# Minibinder mutations against the phenylalanine--tRNA ligase beta subunit

The target is the phenylalanine--tRNA ligase beta subunit from Enterobacterales.

Target sequence: MKFSELWLREWVNPAIDSEALSDQITMAGLEVDGVEPVAGSFNGVVVGEVVECGQHPNADKLRVTKVNVGGERLLDIVCGAPNCRQGLKVAVATIGAVLPGDFKIKAAKLRGEPSEGMLCSFSELGISDDHSGIIELPADAPIGTDIREYLKLDDNTIEISVTPNRADCLGIIGVGARCRCAEQSAAERAGNYAGCRDH

Starting binder: MRLYRRIASPDPDGEEPSYYDLYLIDDDGNVVGFMQASSESGYEPFEDVNGDTDEDNPYYQIMMDFIDEAGSYSNLPDL

A model of the two together, with the target as the first chain:
Amino acid sequence: MKFSELWLREWVNPAIDSEALSDQITMAGLEVDGVEPVAGSFNGVVVGEVVECGQHPNADKLRVTKVNVGGERLLDIVCGAPNCRQGLKVAVATIGAVLPGDFKIKAAKLRGEPSEGMLCSFSELGISDDHSGIIELPADAPIGTDIREYLKLDDNTIEISVTPNRADCLGIIGVGARCRCAEQSAAERAGNYAGCRDH
Amino acid sequence: MRLYRRIASPDPDGEEPSYYDLYLIDDDGNVVGFMQASSESGYEPFEDVNGDTDEDNPYYQIMMDFIDEAGSYSNLPDL
Repeated sequence: MKFSELWLREWVNPAIDSEALSDQITMAGLEVDGVEPVAGSFNGVVVGEVVECGQHPNADKLRVTKVNVGGERLLDIVCGAPNCRQGLKVAVATIGAVLPGDFKIKAAKLRGEPSEGMLCSFSELGISDDHSGIIELPADAPIGTDIREYLKLDDNTIEISVTPNRADCLGIIGVGARCRCAEQSAAERAGNYAGCRDH
Repeated sequence: MRLYRRIASPDPDGEEPSYYDLYLIDDDGNVVGFMQASSESGYEPFEDVNGDTDEDNPYYQIMMDFIDEAGSYSNLPDL
């Protein structure tokens, strides 16, 4: 069973770090199978808006975009995601961003068109294995806000094993942790989300 | 000359890769071209061993020809 550390701390919040919290759960008689970050390690990703989106002149599957990240000028970004479109709120890895796996974002030409960043998917940020396209944020997402802050990604997922005689201790913890992590993703996917019962 | 891949994905569930490191290797075993690629976003910044990113670089076209022939990064041979 998996749950959010931040959600657990809404119920019980001892002044200890994640490692010490895991040790206390173990001392309470629950086997901790793992403590994993909610997202991959990354920096330099902010909320942006796709202001313009057009066909790439040299590649049928690519789009050339102009993206507002709150700076003085729009960024030119090439995107290959099928859901890339004008007006979309997106997660923008700007030049100098470092994505999971030491994946460094730099100025590039992509099939002949300039690109000053990358529009990110949930999988590319290590949040989930959703490969269907780039992240779609709510229309009111504040441009220029750091994505880790906006999505509350500085969190851990705690996994525990349950024996049959302890199953009643886990209902509140397990459900709440899953609900919190999945709720933000589901809101952005136009109602495909049915709550916090996902894996 | 051959183009090889290495999986570089952050994979929280251990399933599908988002990122690949692509290495163009000559017949002597030297890396002569490199690209970190994301199949989901289409981000494919080329560079050679000297950091040259110009698309007029002949290694760029050789890498693009291998990628187009393979049809997918997952079809490239493992490094």

Every structure and binding outcome described here comes from computation, not from experiment.

## Tyr43 to Phe

In the starting binder, Tyr43 on strand 4 lies against the target's Phe103, Ile105 and Met118 and hydrogen-bonds to the backbone of its Lys106. With Phe here, the design scores below the start, which remains the current lead. The variant cannot be placed reliably on the target. Since Phe lacks only the hydroxyl, that group's hydrogen bond probably helps seat the ring.

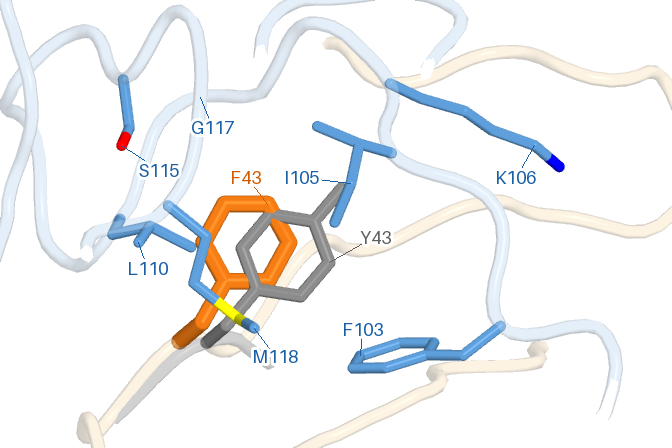
Tyr43 to Phe, with the old side chain in gray, the new one in orange, and target residues including Phe103, Ile105, Lys106 and Met118 in blue. Only one of the repeated predictions is pictured each time, with dashes for its possible hydrogen bonds; some don't hold up in repeat predictions, and the text doesn't count them.

## Glu40 to Asn

The binder's loop residue Glu40 hydrogen-bonds to target Ser121 and His131 and sits close to the like charge of target Glu124. Asn is predicted to be tolerated, scoring about level, and is not carried forward. It hydrogen-bonds to target Ser121 and Ser123, while binder Tyr60 gains a bond to the backbone of target Arg111. Relief of charge repulsion may offset the lost His131 bond.

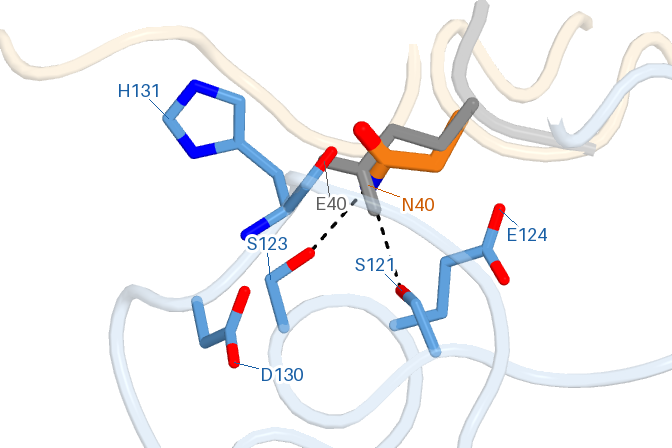
Glu40 to Asn beside target Ser121, Ser123, Glu124 and His131.

## Tyr19 to Met

On binder strand 2, Tyr19 contacts the target's Leu99, Phe103 and Glu124 and hydrogen-bonds to the Glu124 backbone. The Met design scores above the start and becomes the current lead.

Met19 keeps only the nonbonded contacts with Phe103 and Glu124. Binder Ala8 now meets target Phe103, and binder Glu55 meets target Arg111, although binder Ser18 and Asp68 lose a hydrogen bond and a salt bridge, respectively. A slimmer, flexible hydrophobic side chain may let the binder settle better around Phe103.

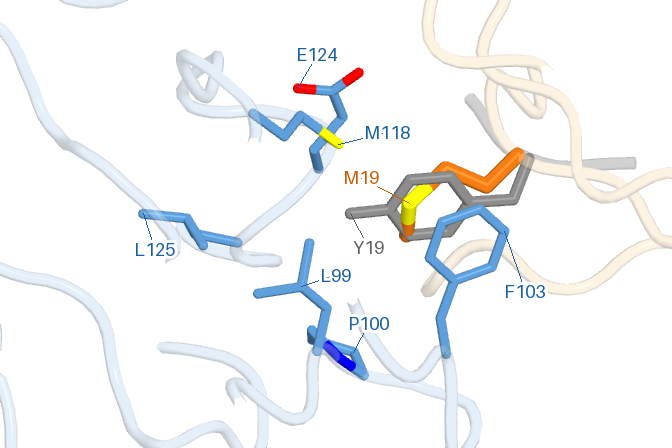
Tyr19 to Met with target Leu99, Pro100, Phe103 and Glu124.

## Glu55 to Met

Glu55, in a binder loop, rests against target Arg111 and hydrogen-bonds to the backbone of both Arg111 and Gly112. Replacing it with Met is predicted to be damaging, so Glu stays. Met touches target Asn58 and Arg111 but makes neither bond, and binder Glu16 loses contact with target His131. This stretch of target backbone appears to prefer a polar partner.

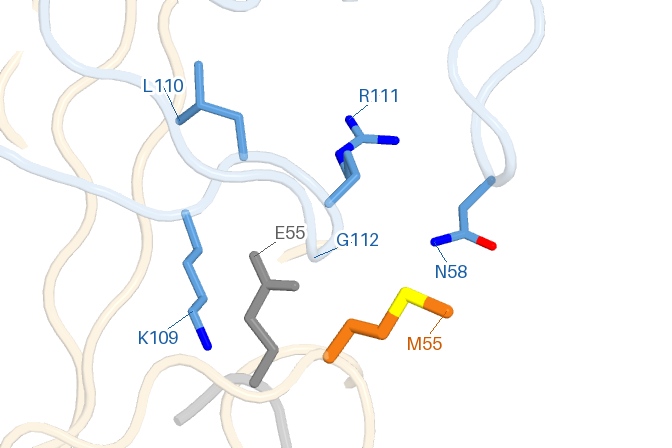
Glu55 to Met near target Asn58, Arg111 and Gly112.

## Met64 to Trp

Met64 on the binder's helix only grazes target Arg111. The mutation to Trp is predicted to be advantageous and joins Met19 in the current lead. Trp64 lies against Arg111, plausibly because a broad aromatic face suits arginine's flat, positive group. Elsewhere, binder Arg6 gains a hydrogen bond to the backbone of target Gly101, and binder Ser38 meets target Met118, so part of the benefit may be indirect.

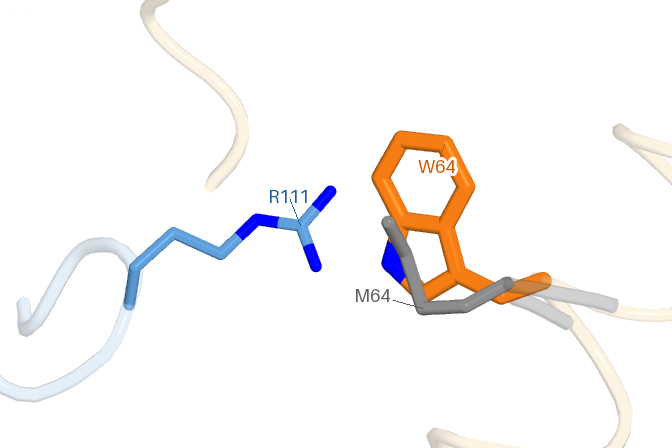
Met64 to Trp next to target Arg111.

## Asp21 to Ser

Asp21 on binder strand 2 makes marginal contact with target Phe103. Ser scores below the current lead and is dropped. It has no persistent target contact. Binder Arg6 loses its bond to target Gly101, binder Pro10 leaves target Gly126, and target Ser123 bonds to binder Ser18 in place of Glu40. Other contacts form, however, and the cause is unclear.

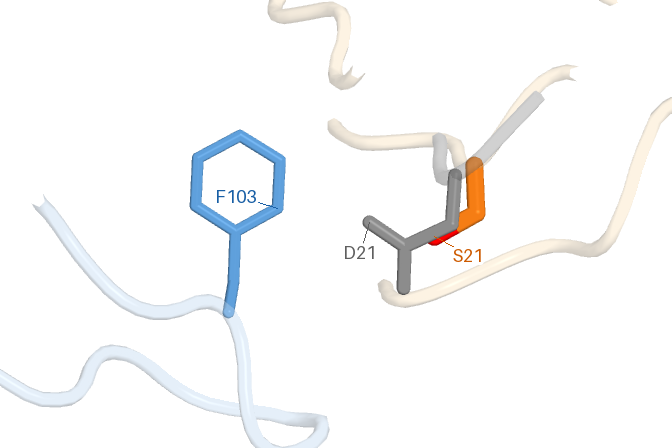
Asp21 to Ser with target Phe103.

## Pro45 to Tyr

Pro45 on binder strand 4 touches the target's Lys106, Ala108 and Leu110. With Tyr, the design scores above the current lead and replaces it.

Tyr45 covers Lys106 and Ala108, while binder Glu44 and Glu55 take up contact with Leu110. Some interactions disappear, including the salt bridge from binder Glu47 to Lys106. Tyr suits a strand better than Pro and offers a broad surface to lysine's hydrocarbon stem, and either could explain the gain.

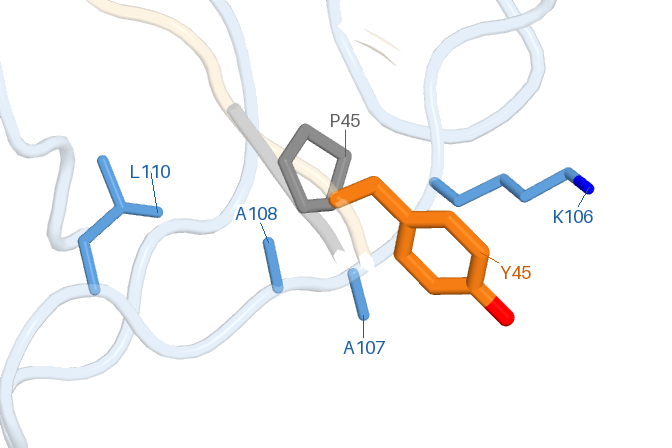
Pro45 to Tyr alongside target Lys106, Ala107, Ala108 and Leu110.

## Ala8 to Ser

The binder's loop residue Ala8 sits against target Phe103. Ser is predicted to be damaging and is not kept. It contacts target Gly101 instead, which suggests that a hydroxyl is less suited than a plain methyl group to the side of the Phe103 ring.

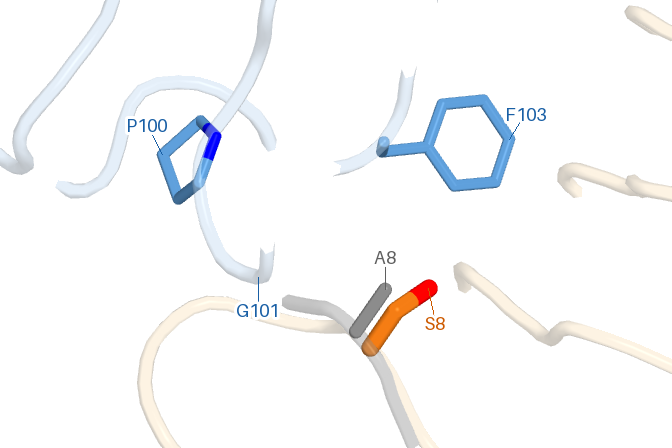
Ala8 to Ser near target Pro100, Gly101 and Phe103.

## Met19 to Arg

Binder Met19 touches target Phe103 and Glu124. The Arg design scores far below the current lead, and Met is retained. Arg19 keeps those contacts, reaches target Leu99, forms a salt bridge with Glu124 and hydrogen-bonds to the target backbone at Pro100 and Glu124. Binder Ser41, however, loses its hydrogen bonds to Glu124. The added contacts probably cannot repay that disruption and the cost of placing a charge in a largely hydrophobic patch.

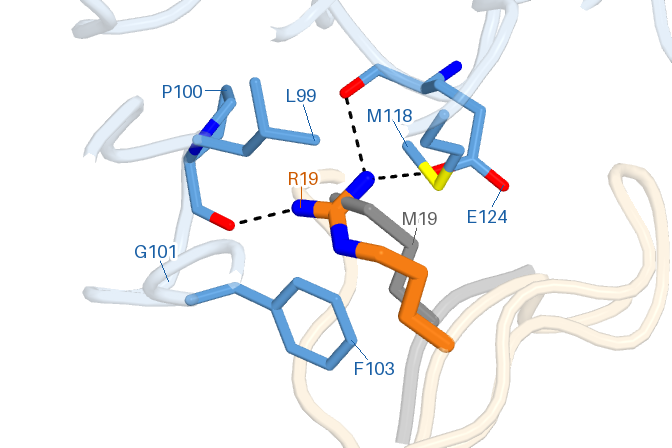
Met19 to Arg among target Leu99, Pro100, Phe103 and Glu124.

## Ser38 to Tyr

From binder strand 3, Ser38 hydrogen-bonds to target Glu124. Tyr is predicted to be severely damaging, leaving the current lead unchanged. No dependable bound arrangement emerges, so there are no new contacts to interpret. The ring is probably too large for a site where a short hydroxyl side chain already reaches its partner.

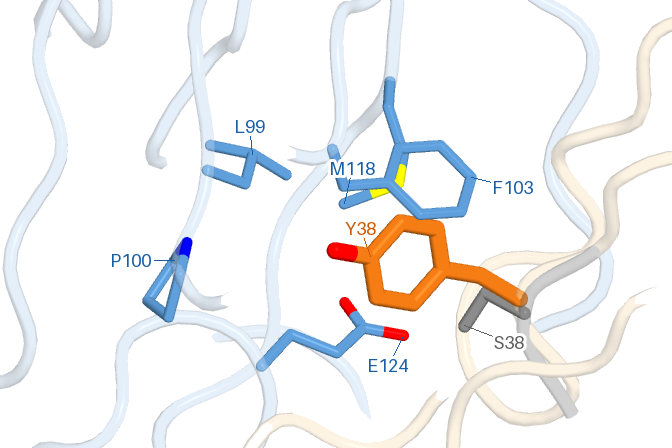
Ser38 to Tyr with target Phe103, Met118 and Glu124.

## Ala8 to Asp

Binder Ala8, in contact with target Phe103, now becomes Asp. This design scores below the current lead and is set aside. Like Ser, Asp touches target Gly101 in place of Phe103, and here binder Arg6 also loses its bond to the Gly101 backbone. Both mutations point to a preference for a nonpolar side chain.

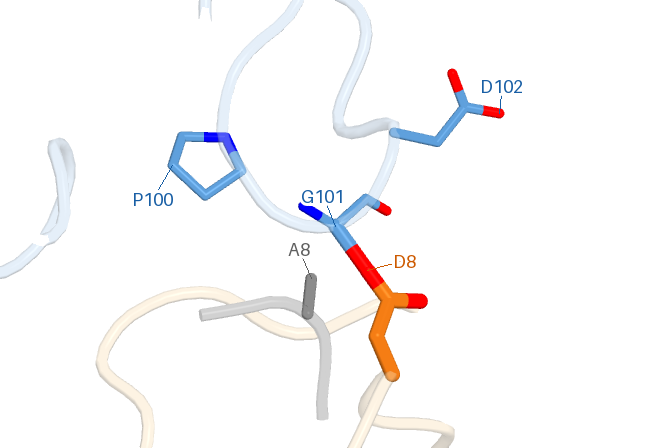
Ala8 to Asp near target Pro100, Gly101 and Asp102, with the old binder laid onto the new pose.

## Ala37 to Phe

Ala37 on binder strand 3 just brushes target Phe103. Phe scores about level with the current lead, which keeps Ala. The larger side chain still hardly reaches Phe103, which may be why it adds nothing. Binder Ser38 regains contact with target Met118, while binder Glu55 loses its links to target Leu110 and Gly112.

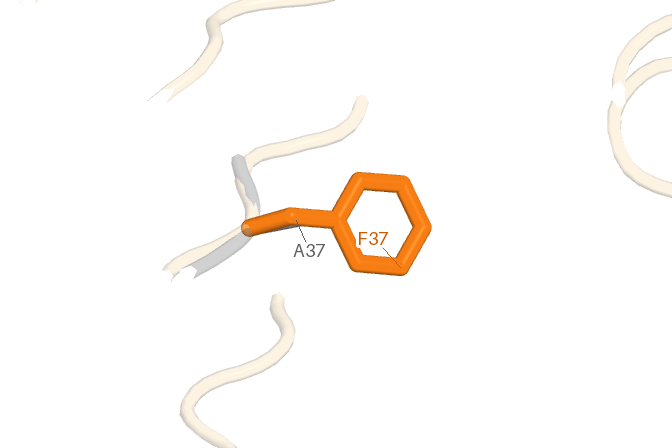
Ala37 to Phe, with no target residue close enough to be drawn.

## Glu44 to Trp

Glu44 on binder strand 4 leans on target Leu110. The mutation to Trp is predicted to be damaging and is not adopted. Trp44 spreads across target Leu62, Leu110 and Arg111, but binder Arg6, Ala8 and Tyr45 lose their respective contacts with target Gly101, Phe103 and Ala108. Accommodating the ring may tilt the binder away from more useful interactions.

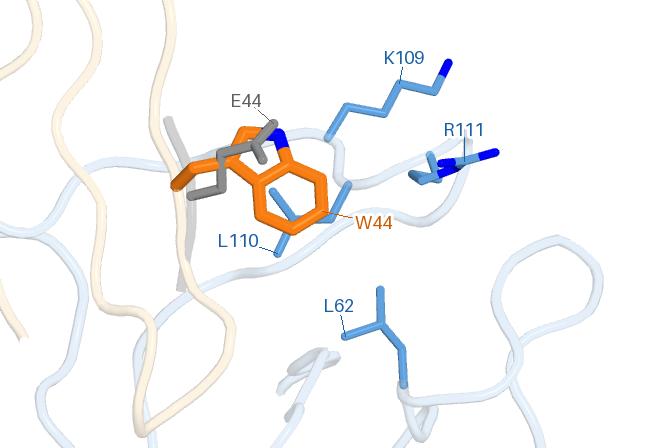
Glu44 to Trp beside target Leu62, Lys109, Leu110 and Arg111.

## Tyr45 to Ile

Binder Tyr45 lies over target Lys106 and Ala108. Ile scores far below it, so Tyr remains. Ile45 touches the same residues, yet binder Gln36 loses its hydrogen bond to the backbone of target Lys104, and binder Arg6 and Ala8 lose their hold on target Gly101 and Phe103. Ile also favors strands, so the advantage of Tyr probably depends on its flat ring and not on strand preference alone.

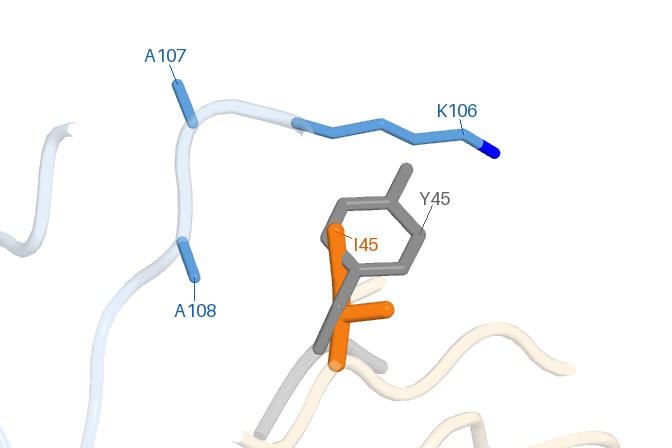
Tyr45 to Ile with target Lys106, Ala107 and Ala108.

## Phe34 to Ile

On binder strand 3, Phe34 has only a glancing contact with target Lys106. Ile is predicted to be tolerated, with no clear gain, and the current lead stands. Ile34 makes no lasting target contact, consistent with a position that contributes little to the interface.

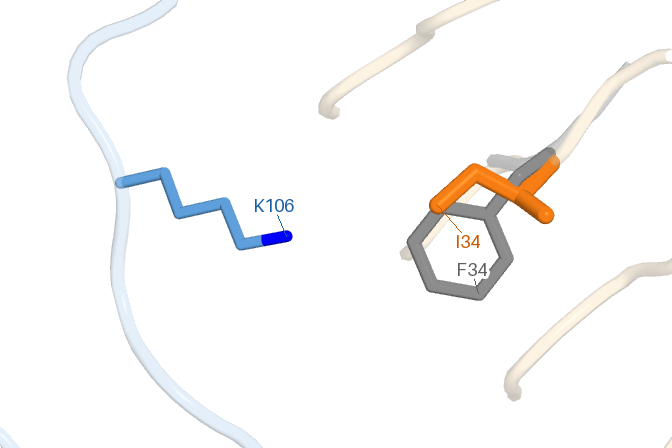
Phe34 to Ile near target Lys106.

## Gly42 to Lys

Gly42 on binder strand 4 lightly touches target Gly80 and Leu110. With Lys, the design scores far below the current lead and is discarded. Its position on the target is uncertain. There may be no room for a long side chain, or the binder backbone between Ser41 and Tyr43 may need glycine's flexibility.

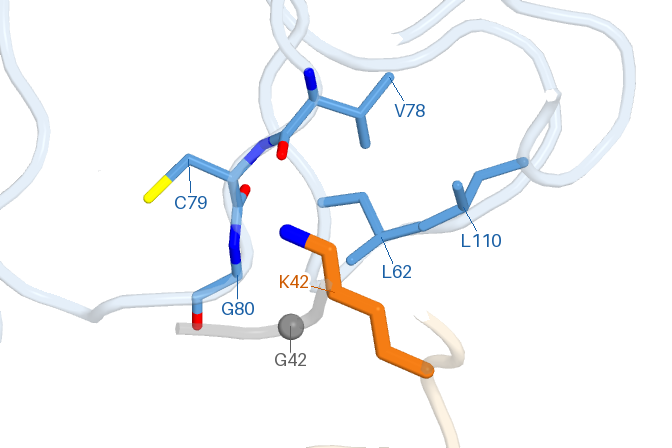
Gly42 to Lys, with the variant laid onto the earlier design's pose near target Leu62, Val78, Cys79, Gly80 and Leu110.

## Tyr19 to Met, Met64 to Trp and Pro45 to Tyr together

The best design carries these three mutations. It scores far above the start, and its interface is predicted with confidence.

Final binder: MRLYRRIASPDPDGEEPSMYDLYLIDDDGNVVGFMQASSESGYEYFEDVNGDTDEDNPYYQIMWDFIDEAGSYSNLPDL

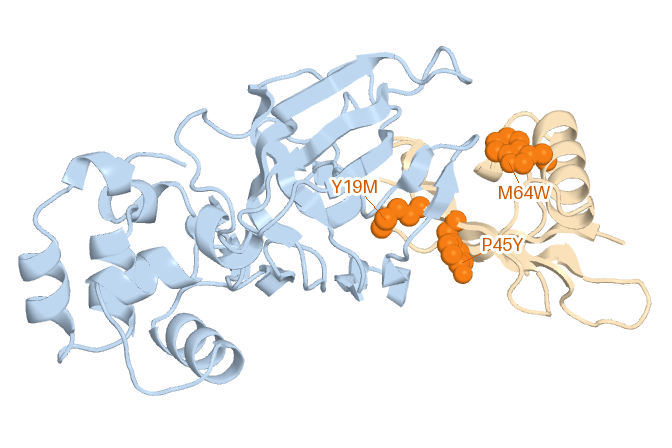
The whole final complex, with the target in pale blue, the binder in pale orange, and binder Met19, Trp64 and Tyr45 as orange spheres.

## What the predictions favor

Around target Phe103, Ile105 and Met118, the predictions favor hydrophobic cover from the binder: Ala at 8, flexible Met at 19, and Tyr at 43, whose hydroxyl also reaches the target backbone. Target Glu124 is served by the binder's small hydrogen-bonding residues Ser38 and Ser41, with either Glu or Asn acceptable at nearby position 40.

Along target Lys106 to Gly112, the favored binder residues are aromatic Tyr at 45 and hydrogen-bonding Glu at 55. Trp is preferred at 64, although its contact with target Arg111 is not among those of the final model. Binder Asp21 is worth keeping despite its slight contact, while positions 34 and 37 accept the hydrophobic swaps tried.

In the binder, the predictions argue against polar residues at 8, positive charge at 19, bulk at 38, 42 or 44, Ile at 45, and removing the hydrogen-bonding groups at 43 or 55. Extra local contacts are not enough when they come at the expense of the interactions around target Phe103 and Glu124.